# Antibody substitutions against a YozE SAM-like domain

The starting design was an antibody Fv set against a largely helical surface of a YozE SAM-like domain-containing protein from Bacillales.

Target: MLTYKEWLLKFINVDLPIGDIAKEVSVDPNFPNVKDYESIFSYLEGNHTSDSFMRVFEYSYKMYFDSTQK

Starting design: VH: EVQLVQSGAEVKKPGESLKISCKGSGYTSTKVKMGWVRQMPGKGLEWMGDIRLRSSRTTYSEKFKVQVTISADKSISTAYLQWSSLKASDTAMYYCAREDRDKGDFVYIPYAYWGQGTLVTVSS VL: DIVMTQTPLSLSVTPGQPASISCRSSQSLEDPIFPAQLHWYLQKPGQSPQLLIYKVSNRASGVPDRFSGSGSGTDFTLKISRVEAEDVGVYYCSQDFTDTITFGQGTKVEIK

In silico complex, binder last:
């Protein structure tokens, strides 16, 4: 079953905000490779992530959850 | 039940400092923003700024960013609004407000909860 | 900052009749990924504001289905299908499309 990181990286070439965070994630060796929302959210908070990135993360996680975790 | 309880009304003189508070209860998550909204007598709503409770990251309206300081103590789910030197034009009702999160949805719901307001009167 | 403009600023309604309030933003609130970040609040006389509609058309918890929201781009509308006495107050639209939040001027709804 795909993790959020694995799912997100499929959008790396999309010229939209989801592609922008996919590019950032692709070069972050410490980004959690897990399914768990809380783990990823806590990681992003600990890294002083911008409000814009957090909003894109939250919305894209819902897309990931709806497509994979139903 | 989620509630936001603000500190009581204040009567102050110009030049005095003030710190008012907004305490959340009945909610377990600190993954939210709490914001402050001013309403001058007979006027509309003005957003002043907000703070993420867990990270203490703040965002200010340009109008207010040099006039007030927003802070939080996440251990007690409390946000603060602070003036170093009040002016008569600061006389207003001040509301705190807070986002919600749908448990089955990973995105925020904007200002779902509002405090009762804190009336601040600044007169010489 | 994104300027939010409401029309009308005041509205007198006979009970049981429909009401409609318009909100226009100074720039598009549309995003291909995010729902439009346009929200409606009601402030009843002597009360704190309360969330009514969020993200254009979603009713907040406990909000009756006579309230509905619609719109896109820069033009948004709140409708009340049948105004009741408890609906009096000032209605505000708001955007949080950027990191900052702005409110419309408010629309005062009264019973005729």
């Amino acid at each position: 079953m795909l993790t959020y990181k694995e799912w997100l990286l499929k959008f790396i070439n999309v010229d939209l905000p989801i592609g922008d965070i996919a590019k950032e994630v692709s070069v972050d060796p410490n980004f959690p490779n897990v399914k768990d929302y809380e783990s990823i959210f806590s990681y992003l908070e600990g890294n002083h992530t911008s409000d814009s990135f957090m909003r894109v993360f939250e919305y894209s996680y819902k897309m990931y959850f709806d497509s994979t975790q139903k | 039940e989620v509630q936001l309880v603000q500190s009581g009304a204040e009567v102050k003189k110009p030049g005095e400092s003030l710190k008012i508070s907004c305490k959340g209860s009945g909610y377990t998550s600190t993954k939210v923003k709490m914001g402050w909204v001013r309403q001058m007598p007979g006027k509309g709503l003005e957003w002043m700024g907000d703070i993420r409770l867990r990270s203490s990251r703040t965002t200010y309206s340009e109008k207010f960013k040099v006039q007030v300081t927003i802070s939080a103590d996440k251990s007690i789910s409390t946000a603060y609004l602070q003036w170093s030197s009040l002016k008569a034009s600061d006389t207003a009702m001040y509301y705190c407000a807070r986002e919600d999160r749908d448990k089955g949805d990973f995105v925020y719901i904007p200002y779902a909860y509002w405090g009762q307001g804190t009336l601040v009167t600044v007169s010489s | 900052d994104i300027v939010m403009t409401q029309t009308p600023l005041s509205l007198s309604v006979t009970p049981g009749q429909p009401a409609s309030i318009s909100c226009r933003s100074s720039q598009s609130l549309e995003d291909p990924i995010f729902p439009a970040q346009l929200h409606w609040y009601l402030q009843k006389p002597g009360q704190s504001p309360q969330l009514l509609i969020y993200k254009v058309s979603n009713r907040a918890s406990g909000v009756p289905d006579r309230f509905s929201g619609s719109g896109s781009g820069t033009d948004f509308t709140l409708k009340i299908s049948r105004v009741e006495a408890e609906d009096v107050g000032v209605y505000y639209c708001s955007q949080d499309f950027t990191d900052t939040i702005t409110f419309g001027q408010g629309t005062k709804v009264e019973i005729k």

Binder residues are marked heavy or light and numbered sequentially along each chain; all others belong to the target. Basic heavy-chain residues formed salt bridges with Glu38, Glu45, Asp51 and Glu58, heavy Phe106 lay among aromatic side chains, and light CDR1 covered a hydrophobic patch including Ile18, Val56 and Tyr59.

All structures and binding outcomes were predicted from modelled interfaces, not measured. Each mutant was compared with the template, the best design up to that point.

## 1. Light Ile33

The first mutant had leucine in place of light Ile33, which rested against Ile18. Computed binding was essentially unchanged, and the template stayed. Leucine kept that contact and reached Met63, suggesting that either isomer suited this hydrophobic patch.

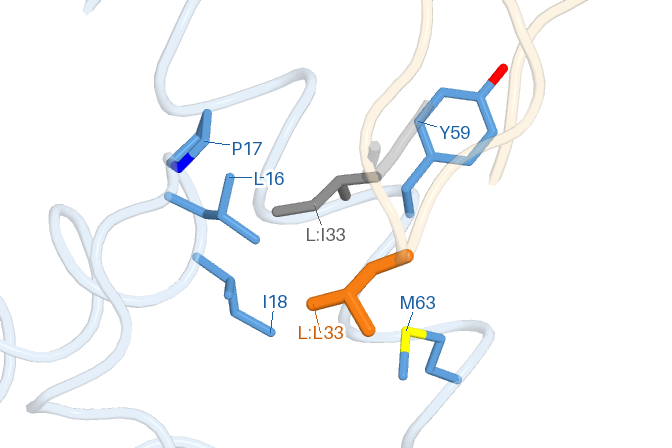
Leucine (orange) in place of light Ile33 (gray), with target residues including Ile18 and Met63 in blue. These views use one predicted model apiece and draw its polar contacts as dashes; the text follows the consensus of the predictions, so the two can differ.

## 2. Light Asp96

Isoleucine went in place of light Asp96, whose backbone hydrogen-bonded to Arg55. The mutant came out behind in the prediction. Its pose was uncertain, but removing a negative charge near arginine may have been costly.

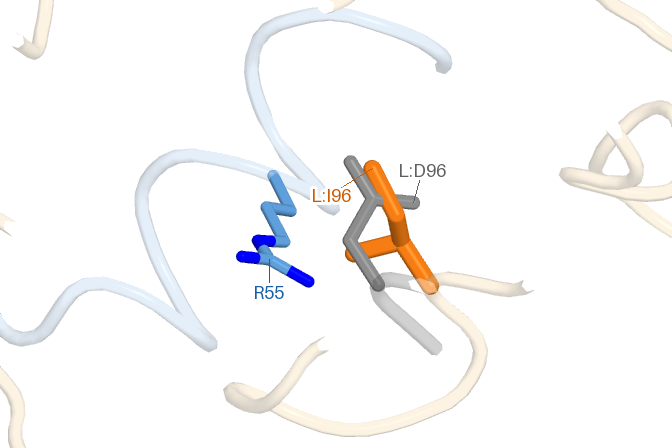
Isoleucine in place of light Asp96, with target Arg55.

## 3. Heavy Arg52

Tyrosine was tried in place of heavy Arg52, which formed a salt bridge with Asp51 and touched Met54. Computed binding went down sharply. No reliable structure emerged, though a neutral ring presumably could not replace the charge pair.

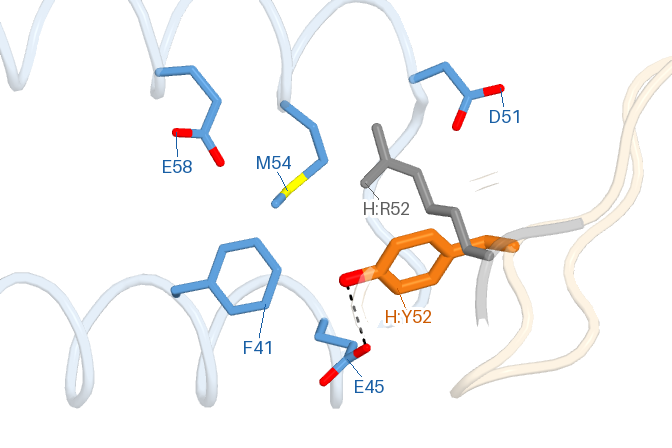
Tyrosine in place of heavy Arg52, with target Asp51 and Met54.

## 4. Heavy Lys33

This mutant carried alanine in place of heavy Lys33, which paired with Asp51 but lay near the positive Arg55. The modelled interface deteriorated. The new contacts were unresolved; the salt bridge had probably outweighed any repulsion.

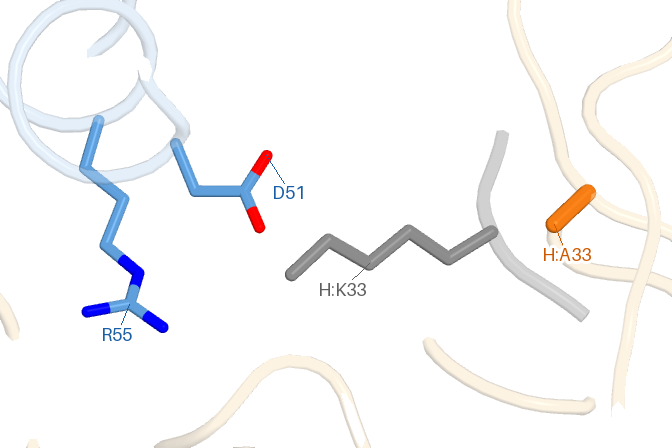
Alanine in place of heavy Lys33, with target Asp51 and Arg55.

## 5. Light Asp96

Tryptophan stood in place of light Asp96, a backbone partner of Arg55. The substitution was predicted to impair binding severely. The mutant could not be placed reliably, but crowding by the large ring may have compounded the lost charge.

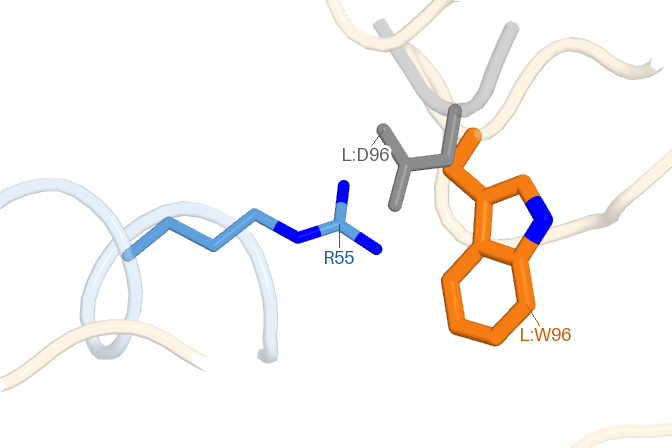
Tryptophan in place of light Asp96, with target Arg55.

## 6. Heavy Arg57 and Asp105

Asparagine in place of heavy Arg57 came with tyrosine in place of heavy Asp105. The arginine had grazed His48 through Asp51, and the aspartate Lys62. Computed binding went down. Those faint contacts did not explain the drop, no dependable pose emerged, and neither substitution could be singled out.

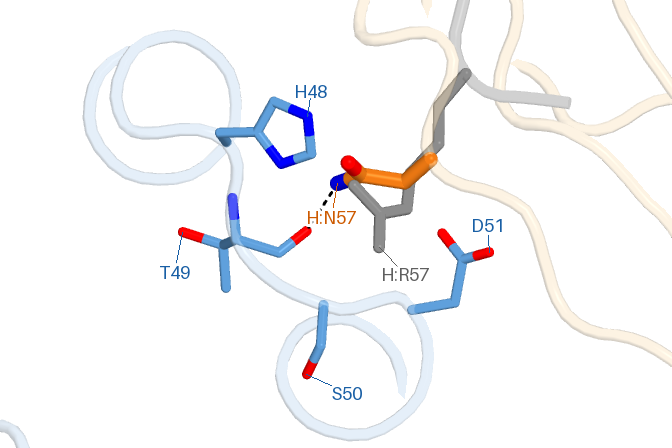
Asparagine in place of heavy Arg57, with target His48 through Asp51.

## 7. Heavy Lys31

Leucine went in place of heavy Lys31, which paired with Glu38 and leaned on Phe41. In the prediction, this mutant came out behind. Its geometry was unsettled, but hydrophobic contact alone probably could not make up for the salt bridge.

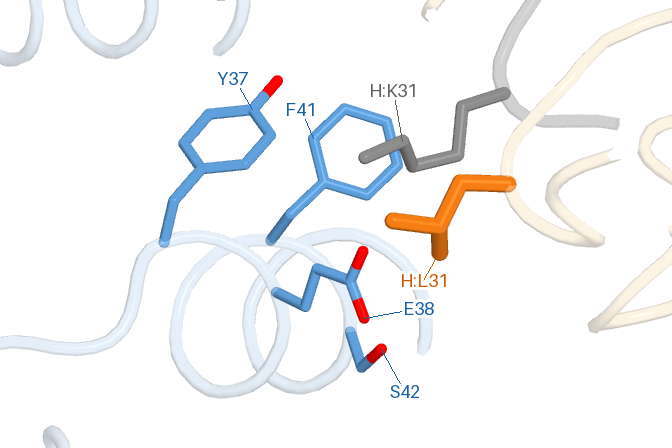
Leucine in place of heavy Lys31, with target Glu38 and Phe41.

## 8. Light Asp99

Lysine in place of light Asp99 reversed the charge of a residue touching Asp51. The modelled interface deteriorated, leaving no trustworthy pose. The contacts offered no explanation, since a base beside Asp51 might have seemed favorable.

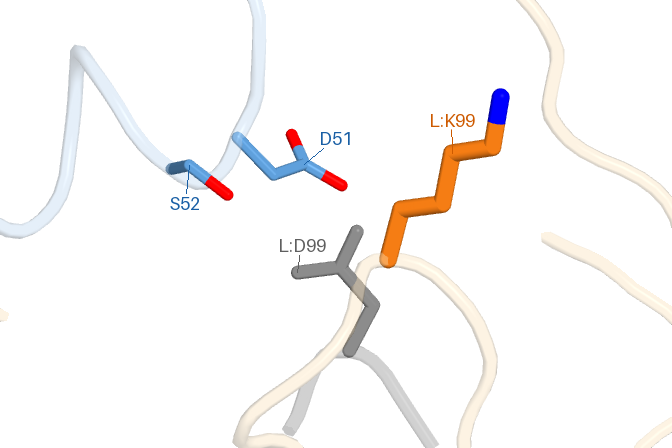
Lysine in place of light Asp99, with target Asp51 and Ser52.

## 9. Light Asp96

Serine was tried in place of light Asp96, whose main chain bonded to Arg55. Computed binding fell, and the pose was uncertain. With small, branched and aromatic replacements all behind, aspartate probably contributed through its charge or by shaping the loop.

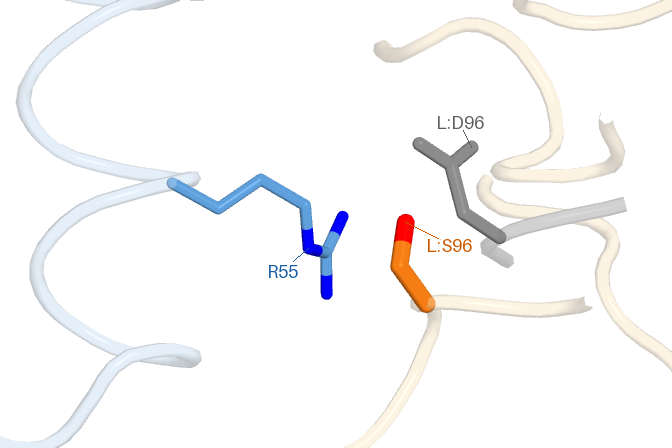
Serine in place of light Asp96, with target Arg55.

## 10. Light Asp31

This mutant had histidine in place of light Asp31, which only brushed Pro17. It came out far ahead in the prediction and became the template.

Histidine itself merely skirted Ser52 and Val56, but light Pro32 shifted from Leu16 to Pro17, light Ile33 gained Ile21, and heavy Arg101 reached Phe41. Heavy Lys33 no longer sat close to Arg55. The benefit therefore seemed indirect, perhaps from the Fv settling differently.

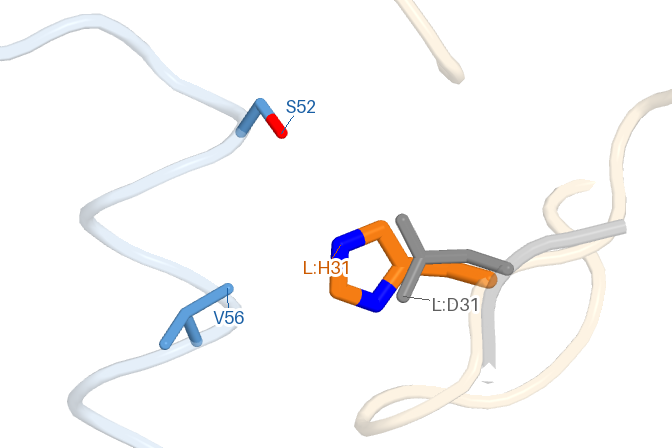
Histidine in place of light Asp31, with target Ser52 and Val56 and the old binder overlaid on the new pose.

## 11. Light Phe34 and Pro35

Glutamine in place of light Phe34 was combined with valine in place of light Pro35. Both old residues touched Tyr59, and the phenylalanine also met Ser52, Arg55 and Val56. The modelled interface deteriorated greatly, with no clear pose. Lost aromatic packing, a looser loop or both could have been responsible.

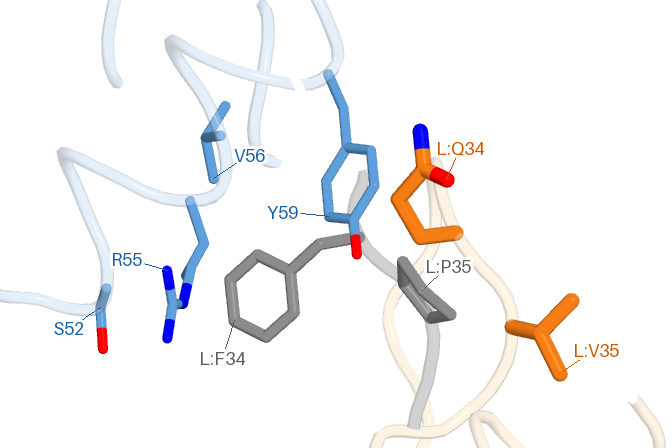
Glutamine and valine in place of light Phe34 and Pro35, with target Ser52, Arg55, Val56 and Tyr59.

## 12. Heavy Arg52

Isoleucine went in place of heavy Arg52, still paired with Asp51. Computed binding dropped steeply. Although new contacts could not be assigned, aliphatic and aromatic replacements had now fared alike, pointing to a need for arginine's charge and reach.

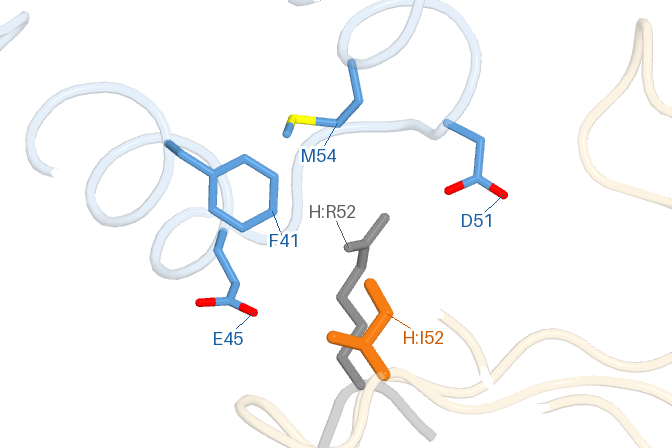
Isoleucine in place of heavy Arg52, with target Asp51 and Met54.

## 13. Light Lys55 and Asp99

Glutamate stood in place of both light Lys55, which hydrogen-bonded to Tyr59, and light Asp99, which touched Asp51 and bonded to its backbone despite their like charges. The mutant came out far behind in the prediction.

Light Glu99 kept the backbone bond, whereas light Glu55 had no lasting target contact. Heavy Phe106 lost its bond to Tyr37, heavy Val107 left Glu58, and heavy Asp105 neared the acidic Glu38. The charge reversal may have unsettled the interface, but its effect was not isolated.

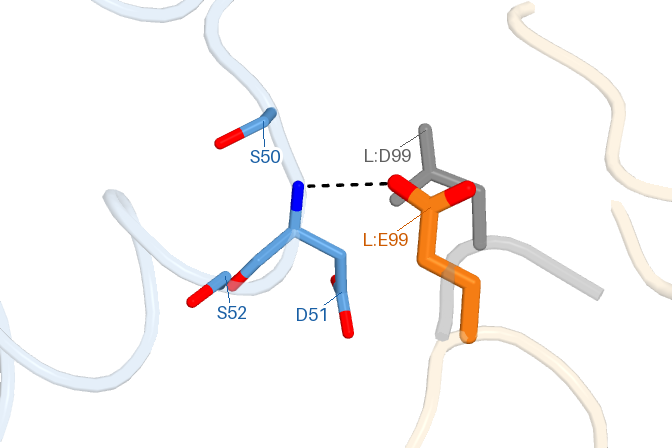
Glutamate in place of light Asp99, with target Ser50, Asp51 and Ser52.

## 14. Light Phe34

Tyrosine was tried in place of light Phe34, which lay against Ser52, Arg55, Val56 and Tyr59. The modelled interface improved, and the substitution was carried forward. Tyrosine retained those contacts and added a hydrogen bond to Ser52, so its hydroxyl likely suited the patch's polar edge.

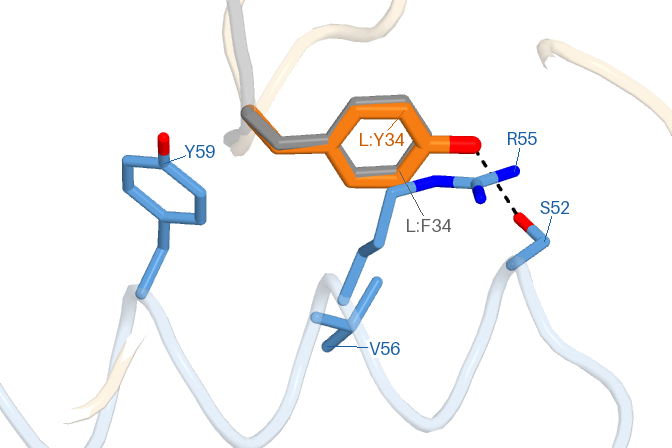
Tyrosine in place of light Phe34, with target Ser52, Arg55, Val56 and Tyr59.

## 15. Heavy Arg54 and light Ile33

Valine in place of heavy Arg54 accompanied phenylalanine in place of light Ile33. The arginine had paired with Glu38 and Glu45 and hydrogen-bonded to Ser42; the isoleucine had touched Pro17, Ile21 and Val56. Computed binding held about level, so the template was kept.

Valine only grazed Phe41 and Glu45, while phenylalanine gave up Ile21 but added Ile18, Tyr59, Ser60 and Met63. Broader packing may have offset the lost salt bridges, or both changes may have mattered little.

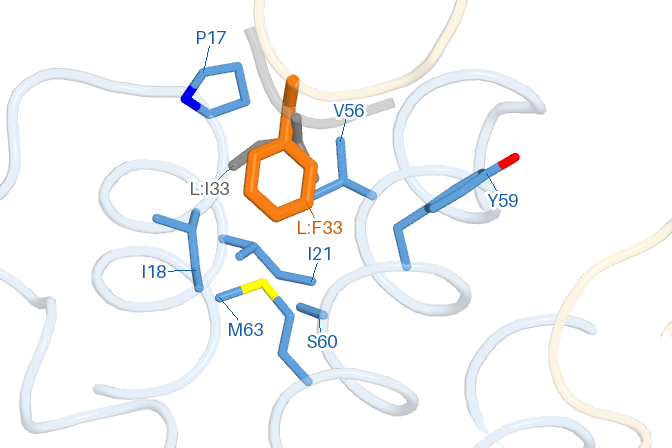
Phenylalanine in place of light Ile33, with target Pro17, Ile18, Tyr59 and Met63.

## 16. Heavy Arg57 and Gly104

This mutant carried lysine in place of heavy Arg57, which touched His48 and bonded to the Thr49 backbone, and arginine in place of heavy Gly104, which lacked a consistent partner. The pair was predicted to improve binding and entered the template.

Lysine preserved the old contacts, while heavy Arg104 formed a salt bridge with Asp66 and lay against the like-charged Lys62. Heavy Asp105 lost its pairing with Lys62, but heavy Arg101 and heavy Tyr108 gained hydrogen bonds to Tyr37 and Glu58, respectively. Reaching Asp66 plausibly helped, though neither substitution was tested alone.

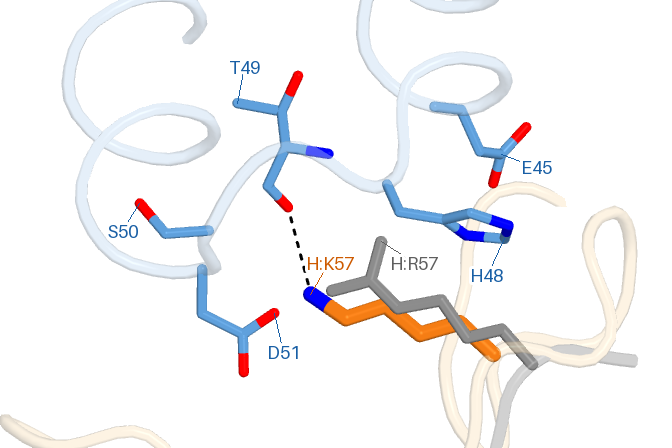
Lysine in place of heavy Arg57, with target His48 and Thr49.

## 17. Heavy Phe106

Serine went in place of heavy Phe106, which nestled among Tyr37, Tyr61, Lys62 and Phe65 and bonded to Tyr37 through its backbone. Computed binding went down heavily. Serine made only faint contact with Glu58, probably leaving the aromatic pocket unfilled.

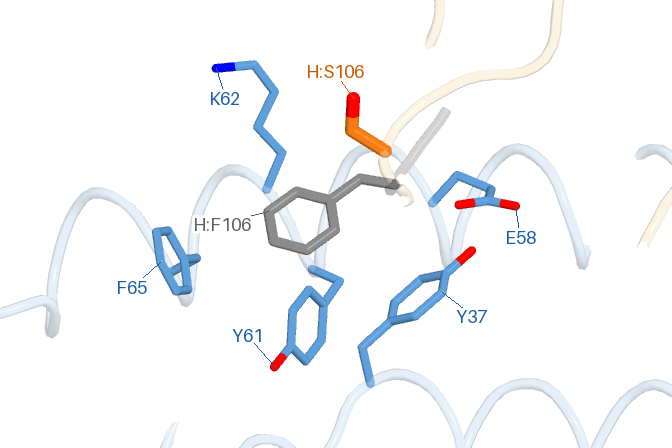
Serine in place of heavy Phe106, with target Tyr37, Tyr61, Lys62 and Phe65.

## The final template and the target's preferences

Mutant 16 was the best design, far ahead of the start in the prediction and with a confidently modelled interface. It carried light His31, light Tyr34, heavy Lys57 and heavy Arg104.

Final design: VH: EVQLVQSGAEVKKPGESLKISCKGSGYTSTKVKMGWVRQMPGKGLEWMGDIRLRSSKTTYSEKFKVQVTISADKSISTAYLQWSSLKASDTAMYYCAREDRDKRDFVYIPYAYWGQGTLVTVSS VL: DIVMTQTPLSLSVTPGQPASISCRSSQSLEHPIYPAQLHWYLQKPGQSPQLLIYKVSNRASGVPDRFSGSGSGTDFTLKISRVEAEDVGVYYCSQDFTDTITFGQGTKVEIK

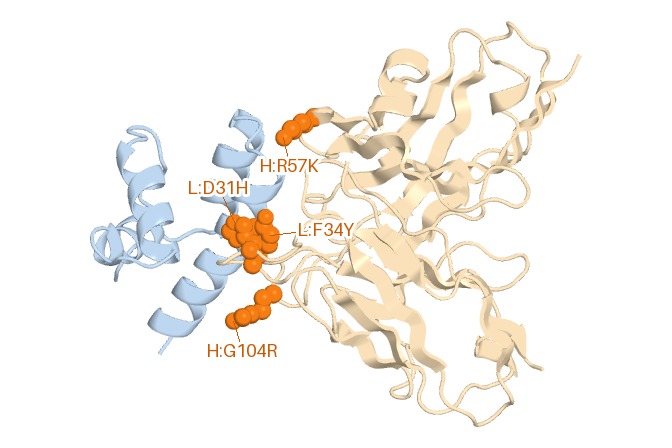
The final complex, with the target pale blue, the binder pale orange and side chains differing from the start as orange spheres.

The predictions favored long, basic side chains facing the target's acids: above all heavy Arg52 at Asp51, supported by heavy Lys33, with heavy Lys31 at Glu38 and possibly heavy Arg104 at Asp66. They also favored aromatic anchors, with heavy Phe106 among Tyr37, Tyr61 and Phe65, and light Tyr34 against Val56 and Tyr59 while hydrogen-bonding to Ser52 and Arg55. Histidine was preferred to aspartate at light position 31, and light position 33 appeared to accept several hydrophobic shapes.

The changes to avoid, by the same predictions, were replacing light Asp96, putting lysine at light position 99, stripping the aromatic anchors, and neutralizing the bases paired with Asp51.